# Binding a hydrophobic loop flanked by arginines

This site on a chalcone isomerase family protein poses two chemical problems at once. A loop presents tyrosine, leucine and phenylalanine side chains, while several positively charged arginines lie nearby. A binder has to cover the greasy surface and accommodate the charges beside it.

Target sequence: MRSALLALLLFLLLPLTARAEGTGELPAEIRDAGDWQLKGSARLRVYLFHVYDGALWAPDGEWGWEQPFVLDFKYARNLKGEDIAERGAKEMKELGHCDLLEDCWLDEQKQAFPDVSDGDRITGWYRPGESVRFYFNGEFRHEVDDPDFARPFFEIWLSEHTTAPAFRRRLLGK

Starting minibinder: SKEIEFLMRVAKDVKEQGVKTVAQAREVLRKVGEEFKSDGIDIPVEEPPDEEIQNFLNKMTPIGDKYFGN

Here is the predicted structure of the unmutated complex.
């Protein structure tokens, strides 16, 4: 009885927050494609309102644009997918992508982003030179099969010129 | 919305109190947050890192100047 209680207390003292660092919540296709290690995680706030938590997964824990990686977002608010997509296109334009003459893949992003509620997850898989694959709550949703989209999209969070430099730093484990 | 009301109230207090430091900004956020919570509105701004509070203060100062300045 006391030994079981002590073992339970030791289990509770283990970093259960580290359970969010395991790959178990990544889509099965992604888990099967590589040996992903958590690089870092961060909370995004806009005017201090919690919007989502992000986690960056990279092969062997090494992030770079020449390698695949995964951004996994757990939303903390109800958002319209169309608003998410429009924000993404705007952020990419502000980073200098897409020129003013293009929609900046807005239609592709509208297909990638459903409406979300608090606790929903969207996972983006960066496949350099190939595509970006999007998953909603672990299920495949959409692929942008355009290698020119992949880096500009993920630069929203990972560019040195991101509007969220603290979030970027934490995603990179810094 | 309640978020906009919160932000405008914080911007007003930042301007009126001459808030310049993270510690002062945290105190404004705490006090305004308590007032909103007493009205049944939970604004979860508790415990952001100092750099996020500084960035927030940088955004609130011009809003306070524009709408509540002389």
């Amino acid at each position: 009885m006391r030994s079981a209680l002590l073992a339970l207390l030791l289990f509770l003292l283990l970093p259960l927050t580290a359970r969010a660092e395991g790959t178990g919540e990544l889509p099965a296709e992604i888990r099967d494609a590589g040996d992903w290690q958590l690089k870092g995680s961060a909370r995004l706030r806009v005017y201090l309102f919690h919007v989502y938590d992000g986690a960056l997964w990279a092969p062997d824990g090494e992030w770079g644009w020449e390698q695949p990686f995964v951004l996994d977002f757990k939303y903390a608010r109800n958002l319209k997918g169309e608003d998410i997509a429009e924000r993404g296109a705007k952020e990419m334009k502000e980073l200098g992508h897409c020129d003013l003459l293009e929609d900046c893949w807005l239609d592709e992003q509208k297909q990638a982003f459903p409406d979300v509620s608090d606790g929903d997850r969207i996972t983006g898989w960066y496949r350099p030179g190939e595509s970006v694959r999007f998953y909603f709550n672990g299920e495949f949703r959409h692929e942008v099969d355009d290698p020119d989209f992949a880096r500009p999209f993920f630069e929203i969070w990972l560019s040195e010129h991101t509007t969220a430099p603290a979030f970027r730093r934490r995603l990179l484990g810094k | 919305s309640k978020e906009i009301e919160f932000l405008m109230r914080v911007a007003k207090d930042v301007k009126e109190q001459g808030v310049k430091t993270v510690a002062q900004a945290r105190e404004v956020l705490r006090k305004v947050g308590e007032e909103f919570k007493s009205d049944g509105i939970d604004i979860p701004v508790e415990e952001p890192p100092d750099e996020e509070i500084q960035n927030f203060l940088n955004k609130m100062t011009p809003i306070g100047d524009k709408y509540f300045g002389n």

All structures here are computed, and each verdict on binding is a prediction from a modeled interface, not a measurement.

The binder initially meets the target's Y47, L48 and F49 with side chains from three helices and a loop, while its glutamates pair with the target's R45, R77, R169 and R170. Each variant is made from, and compared with, the best design so far, called the template.

## The binder loop and the target's arginines

The first variant combines I43A and E52I. In the binder's loop, I43 rests against target F49, and E52 in helix 3 forms salt bridges with target R45 and R170. The pair comes out far behind in the prediction, with no reliable bound arrangement. Alanine offers less hydrophobic surface and isoleucine cannot pair with a charge, so either loss could be responsible.

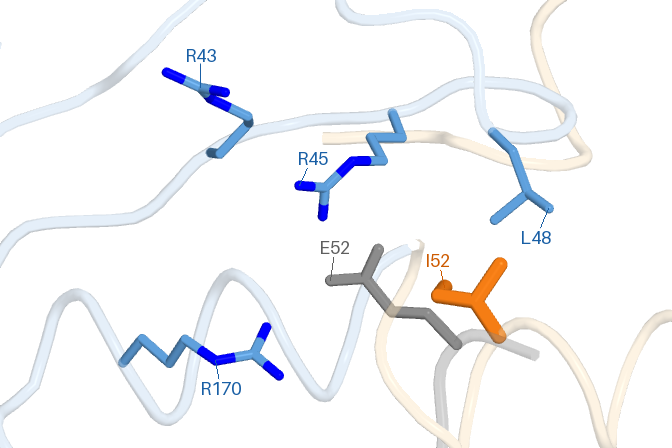
E52I is shown with the old side chain in gray, the new one in orange, and target R43, R45, L48 and R170 in blue. Only one of the repeated predictions is pictured each time, with dashes for its possible hydrogen bonds; the text follows the consensus of the predictions, so the two can differ.

R30K in helix 2 and E46D in the loop alter binder residues that have no stable contact with the target. This variant comes out ahead in the prediction and becomes the template. K30 stays out of contact, but D46 forms salt bridges with target R43 and R45. The shorter acid may place its charge better, though its effect is not separated from that of R30K.

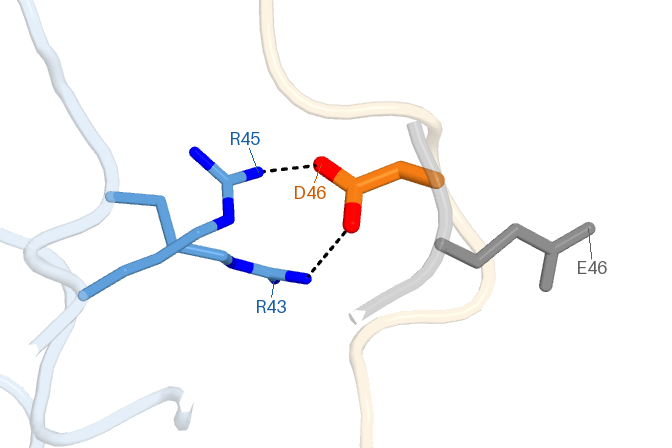
E46D appears beside target R43 and R45.

F6L changes a helix 1 residue lying against target F49, and D46Y replaces the aspartate paired with target R43 and R45. The prediction puts this variant far behind, and its placement on the target is uncertain. Losing an aromatic partner for F49, a negative charge beside the arginines, or both could explain it.

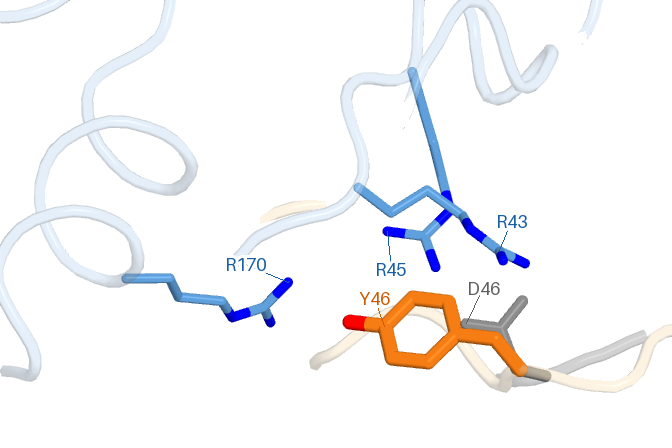
D46Y is drawn with target R43, R45 and R170.

## The helices around the hydrophobic loop

F6Y and F56K alter two binder phenylalanines, the first touching target F49 and the second, in helix 3, covering target Y47 and L48. Together they come out far behind in the prediction. No dependable complex emerges, perhaps because a hydroxyl and especially a charged amine are costly to bury against hydrophobic side chains.

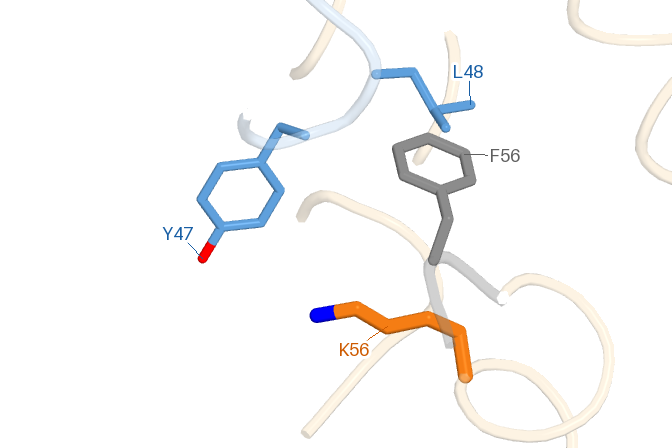
F56K is shown next to target Y47 and L48.

G33V in helix 2 and N55D in helix 3 affect binder positions that do not consistently reach the target. The variant comes out ahead in the prediction, and both mutations carry forward. Neither new residue gains a lasting contact, so the contacts do not explain the result. Replacing a flexible glycine might steady helix 2.

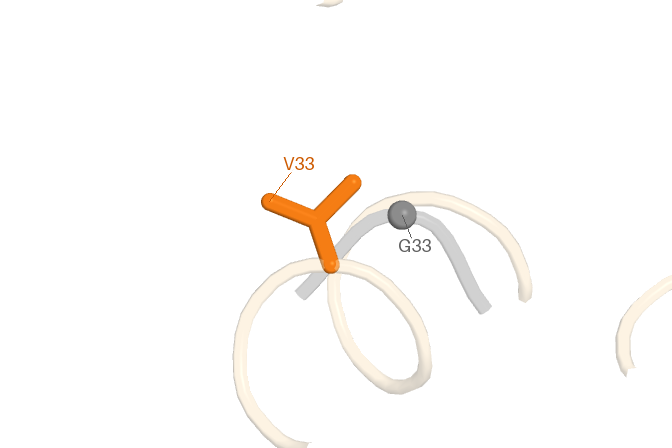
G33V is shown with no target residue near enough to draw.

The next variant joins A23E and S38P in helix 2, P48I in the loop and N58K in helix 3. Of the old binder residues, only P48 is in regular contact, lying against target R45 and L48. In the prediction the set comes out ahead, and all four mutations enter the template.

Binder I48 keeps the proline's partners. Nearby, binder I41 now reaches target F49 and binder I43 reaches target L48, while D46 loses its salt bridges to target R43 and R45. The binder loop may be settling into broader hydrophobic coverage, but no single mutation can be credited.

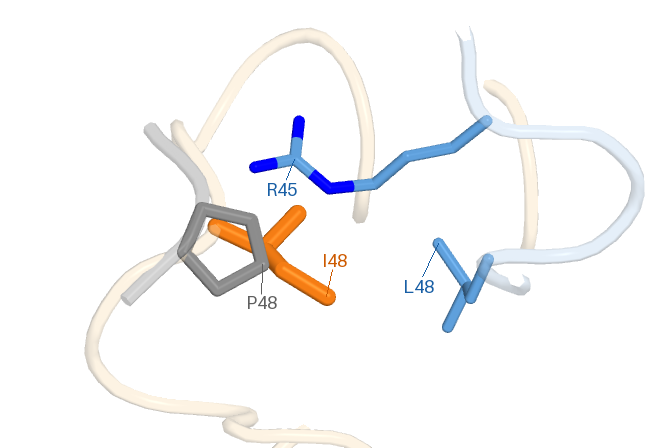
P48I appears with target R45 and L48.

E23A and V33L in helix 2 accompany D46E and I48L in the loop. Binder I48 touches target R45 and L48, while the others have no persistent partner. This combination comes out far behind in the prediction and yields no trustworthy pose. The loop changes preserve charge and hydrophobicity, so shape may matter there, or the helix changes may disturb the fold.

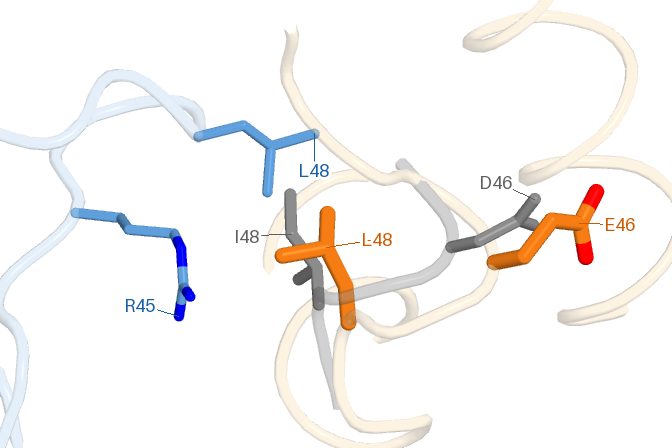
Binder mutations I48L and D46E are drawn with target R45 and L48.

## The acidic side of helix 3

L7K, L29F, E51K and E52M span all three binder helices. L7 touches target Y47 and F49, and L29 touches target L48. E51 pairs with target R169 and, in this template, R170, while E52 pairs with target R45 and R170. The variant falls far behind in the prediction, without a well-defined complex. Removing both acids and putting lysine near arginines is a likely cause, though charge at position 7 or crowding at 29 could contribute.

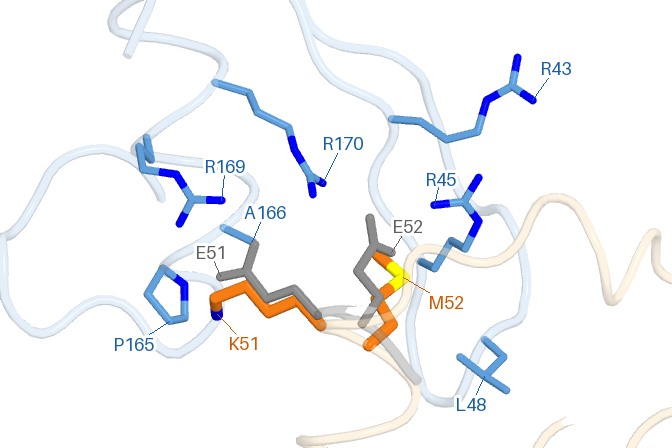
E52M and E51K are shown among target residues including R45, R169 and R170.

E3G, E47A, E52Q and K59H come next. Binder E3 in helix 1 leans on target F49, and loop residue E47 only grazes target R45. In helix 3, E52 bridges target R45 and R170, and K59 lies along target Y47. The prediction leaves this variant far behind and cannot place it reliably. Glutamine keeps roughly the size of E52, which suggests that the charge matters, but the accompanying mutations prevent a firm conclusion.

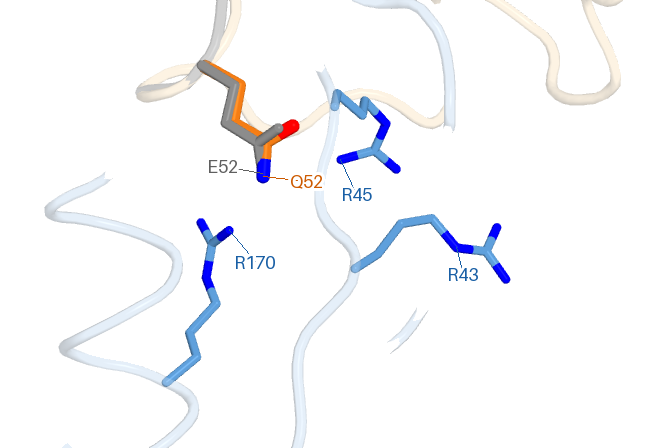
E52Q appears with target R43, R45 and R170.

## The packing around target Y47, L48 and F49

E3L replaces a binder contact with target F49, and F56Q replaces the ring over target Y47 and L48. The result comes out far behind in the prediction, with no settled binding mode. Polar glutamine probably substitutes poorly for the broad ring, and leucine at position 3 may carry its own cost.

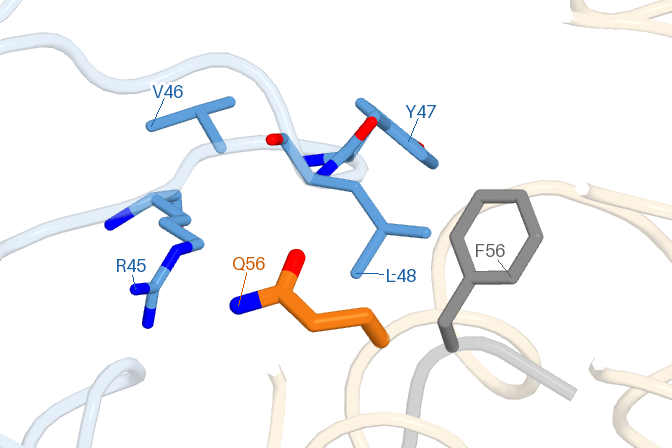
F56Q is drawn with target R45, V46, Y47 and L48.

E3V and I41Y change two binder residues that both touch target F49. This pair lands far behind in the prediction, and no convincing complex forms. Valine is less favorable in a helix than glutamate, and tyrosine may be too bulky for the space that I41 fills.

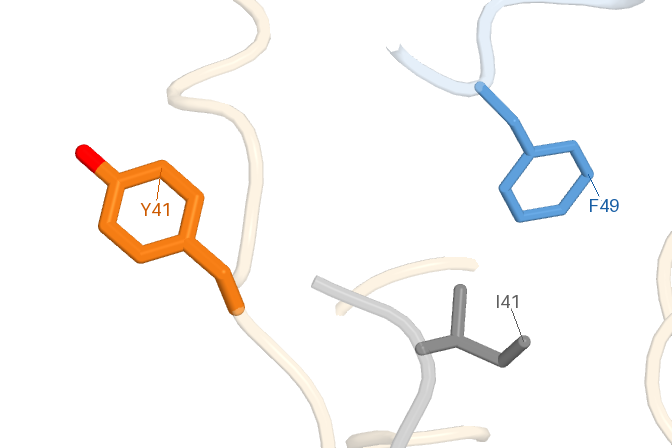
I41Y is shown beside target F49.

I48L alters the binder residue against target R45 and L48, while D55N restores asparagine at a position lacking regular contact. The variant comes out behind in the prediction. The new leucine keeps both partners, but binder I53 loses its contact with target L48. Different branching at position 48 may shift the neighboring packing, although D55N could also contribute.

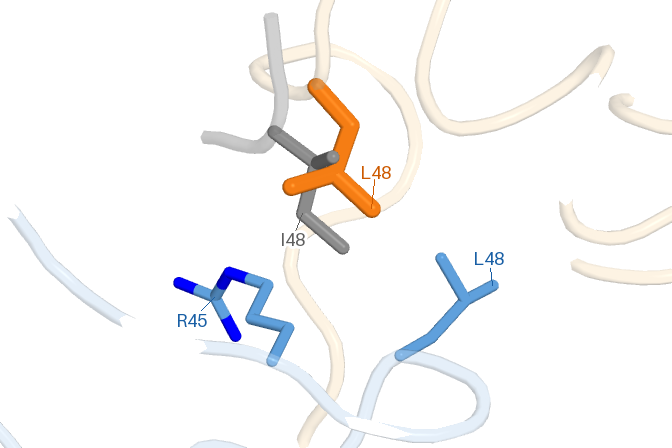
The binder's I48L appears with the target's R45 and L48.

## Helix 3 and its neighbors across the site

E47P, E51F, E52K and F56M are made together. Binder E47 brushes target R45, E51 and E52 between them pair with target R45, R169 and R170, and F56 covers target Y47 and L48. In the prediction this variant comes out far behind, its position on the target unresolved. Lost salt bridges and repulsion between lysine and the arginines are plausible causes, and methionine may not replace the ring's flat surface.

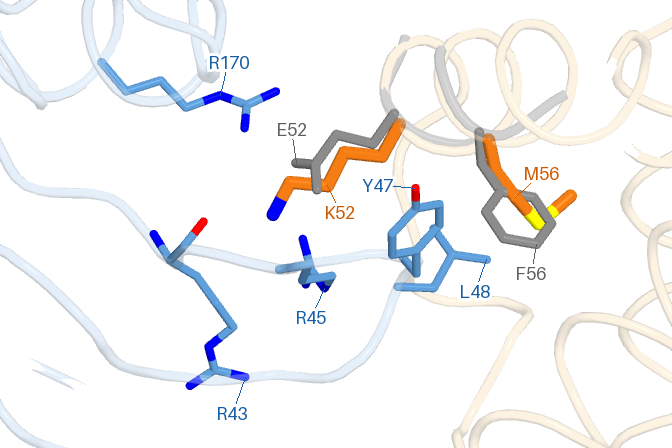
E52K and F56M are drawn with target R43, R45, Y47, L48 and R170.

E3H is paired with F56Q, changing the binder's contacts with target F49 and with target Y47 and L48, respectively. The variant comes out far behind in the prediction and lacks a reliable pose. F56Q has now fared alike with two different partners, which points toward the lost ring, but both variants also give up E3.

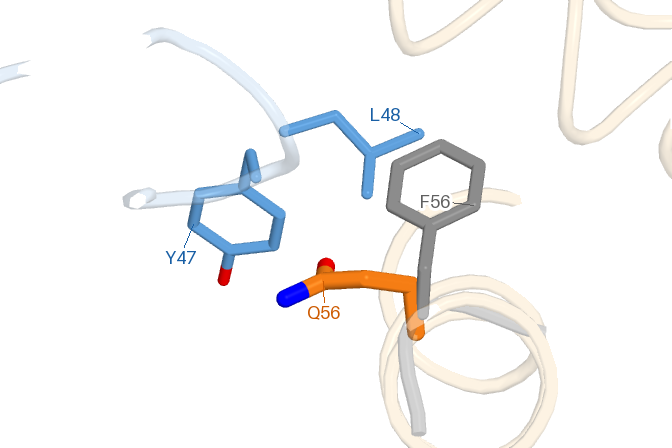
F56Q is shown against target Y47 and L48.

L7F, E47D, I48L and E52P form another set. Binder L7 meets target Y47 and F49, E47 skims target R45, I48 rests on target R45 and L48, and E52 pairs with target R45 and R170. The prediction places the set far behind, with no credible docked arrangement. Proline removes the charge at position 52 and constrains the backbone, while the hydrophobic substitutions may fit less well.

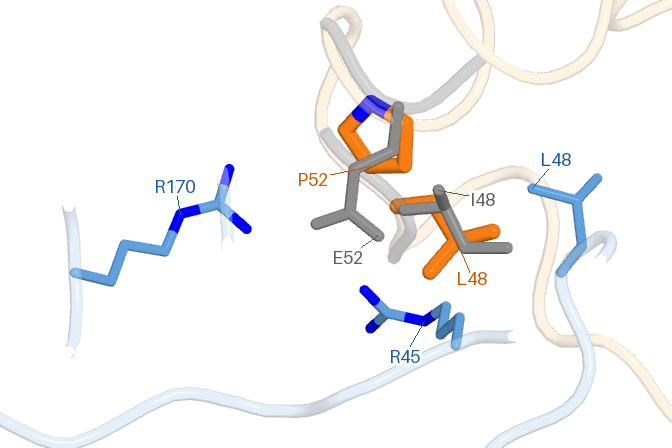
Binder mutations I48L and E52P appear with target R45, L48 and R170.

I43V shortens a binder loop residue touching target L48 and F49, and M60F changes a helix 3 residue touching target Y47. The pair comes out behind in the prediction. V43 retains target F49 but no longer reaches target L48. F60 still meets target Y47, while binder K59 loses that contact. Valine may be too short, and the rigid ring may displace its neighbor.

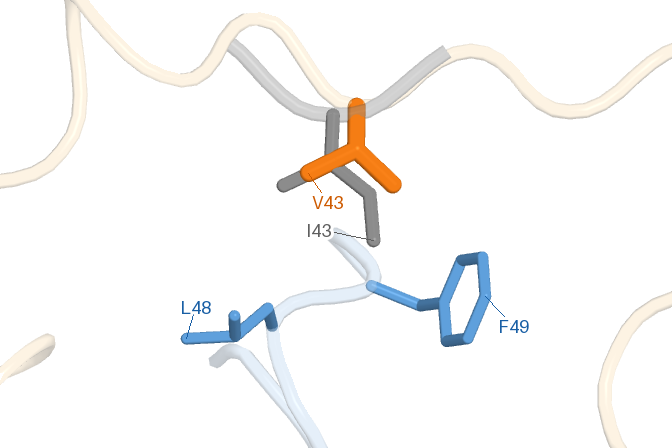
I43V is drawn with target L48 and F49.

## The whole interface

The best design is the template carrying A23E, R30K, G33V, S38P, E46D, P48I, N55D and N58K. It comes out far ahead of the starting design in the prediction, with a confidently modeled interface.

Final sequence: SKEIEFLMRVAKDVKEQGVKTVEQAREVLKKVVEEFKPDGIDIPVDEIPDEEIQDFLKKMTPIGDKYFGN

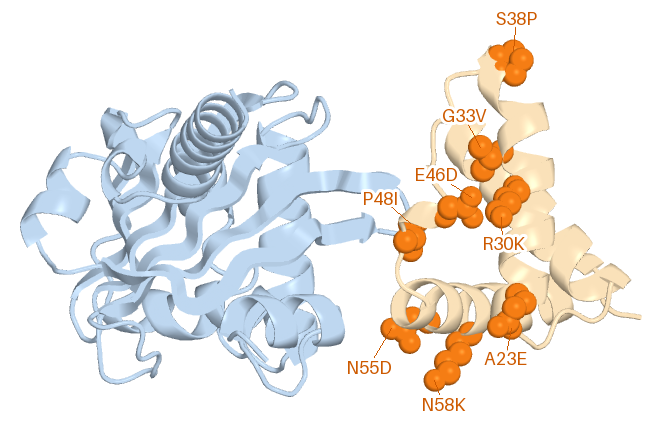
The final complex shows the target in pale blue, the binder in pale orange, and side chains that differ from the start as orange spheres.

The predictions favor close hydrophobic coverage of the target's loop. Target F49 is met by binder F6, L7, I41, I43 and E3. Target L48 is met by binder L29, I43, I48, I53 and F56, and target Y47 by binder L7, F56, K59 and M60. The preferred pattern has phenylalanines at binder positions 6 and 56, leucine at 7, and isoleucines at 41, 43 and 48. Beside this patch, the predictions favor binder glutamates at 51 and 52, facing target R45, R169 and R170.

They disfavor variants that remove those acids, replace binder E3, put polar or charged groups in place of the hydrophobic contacts, or shorten or reshape the loop isoleucines. Every variant carries several mutations, so the support is stronger for this overall pattern than for any one substitution.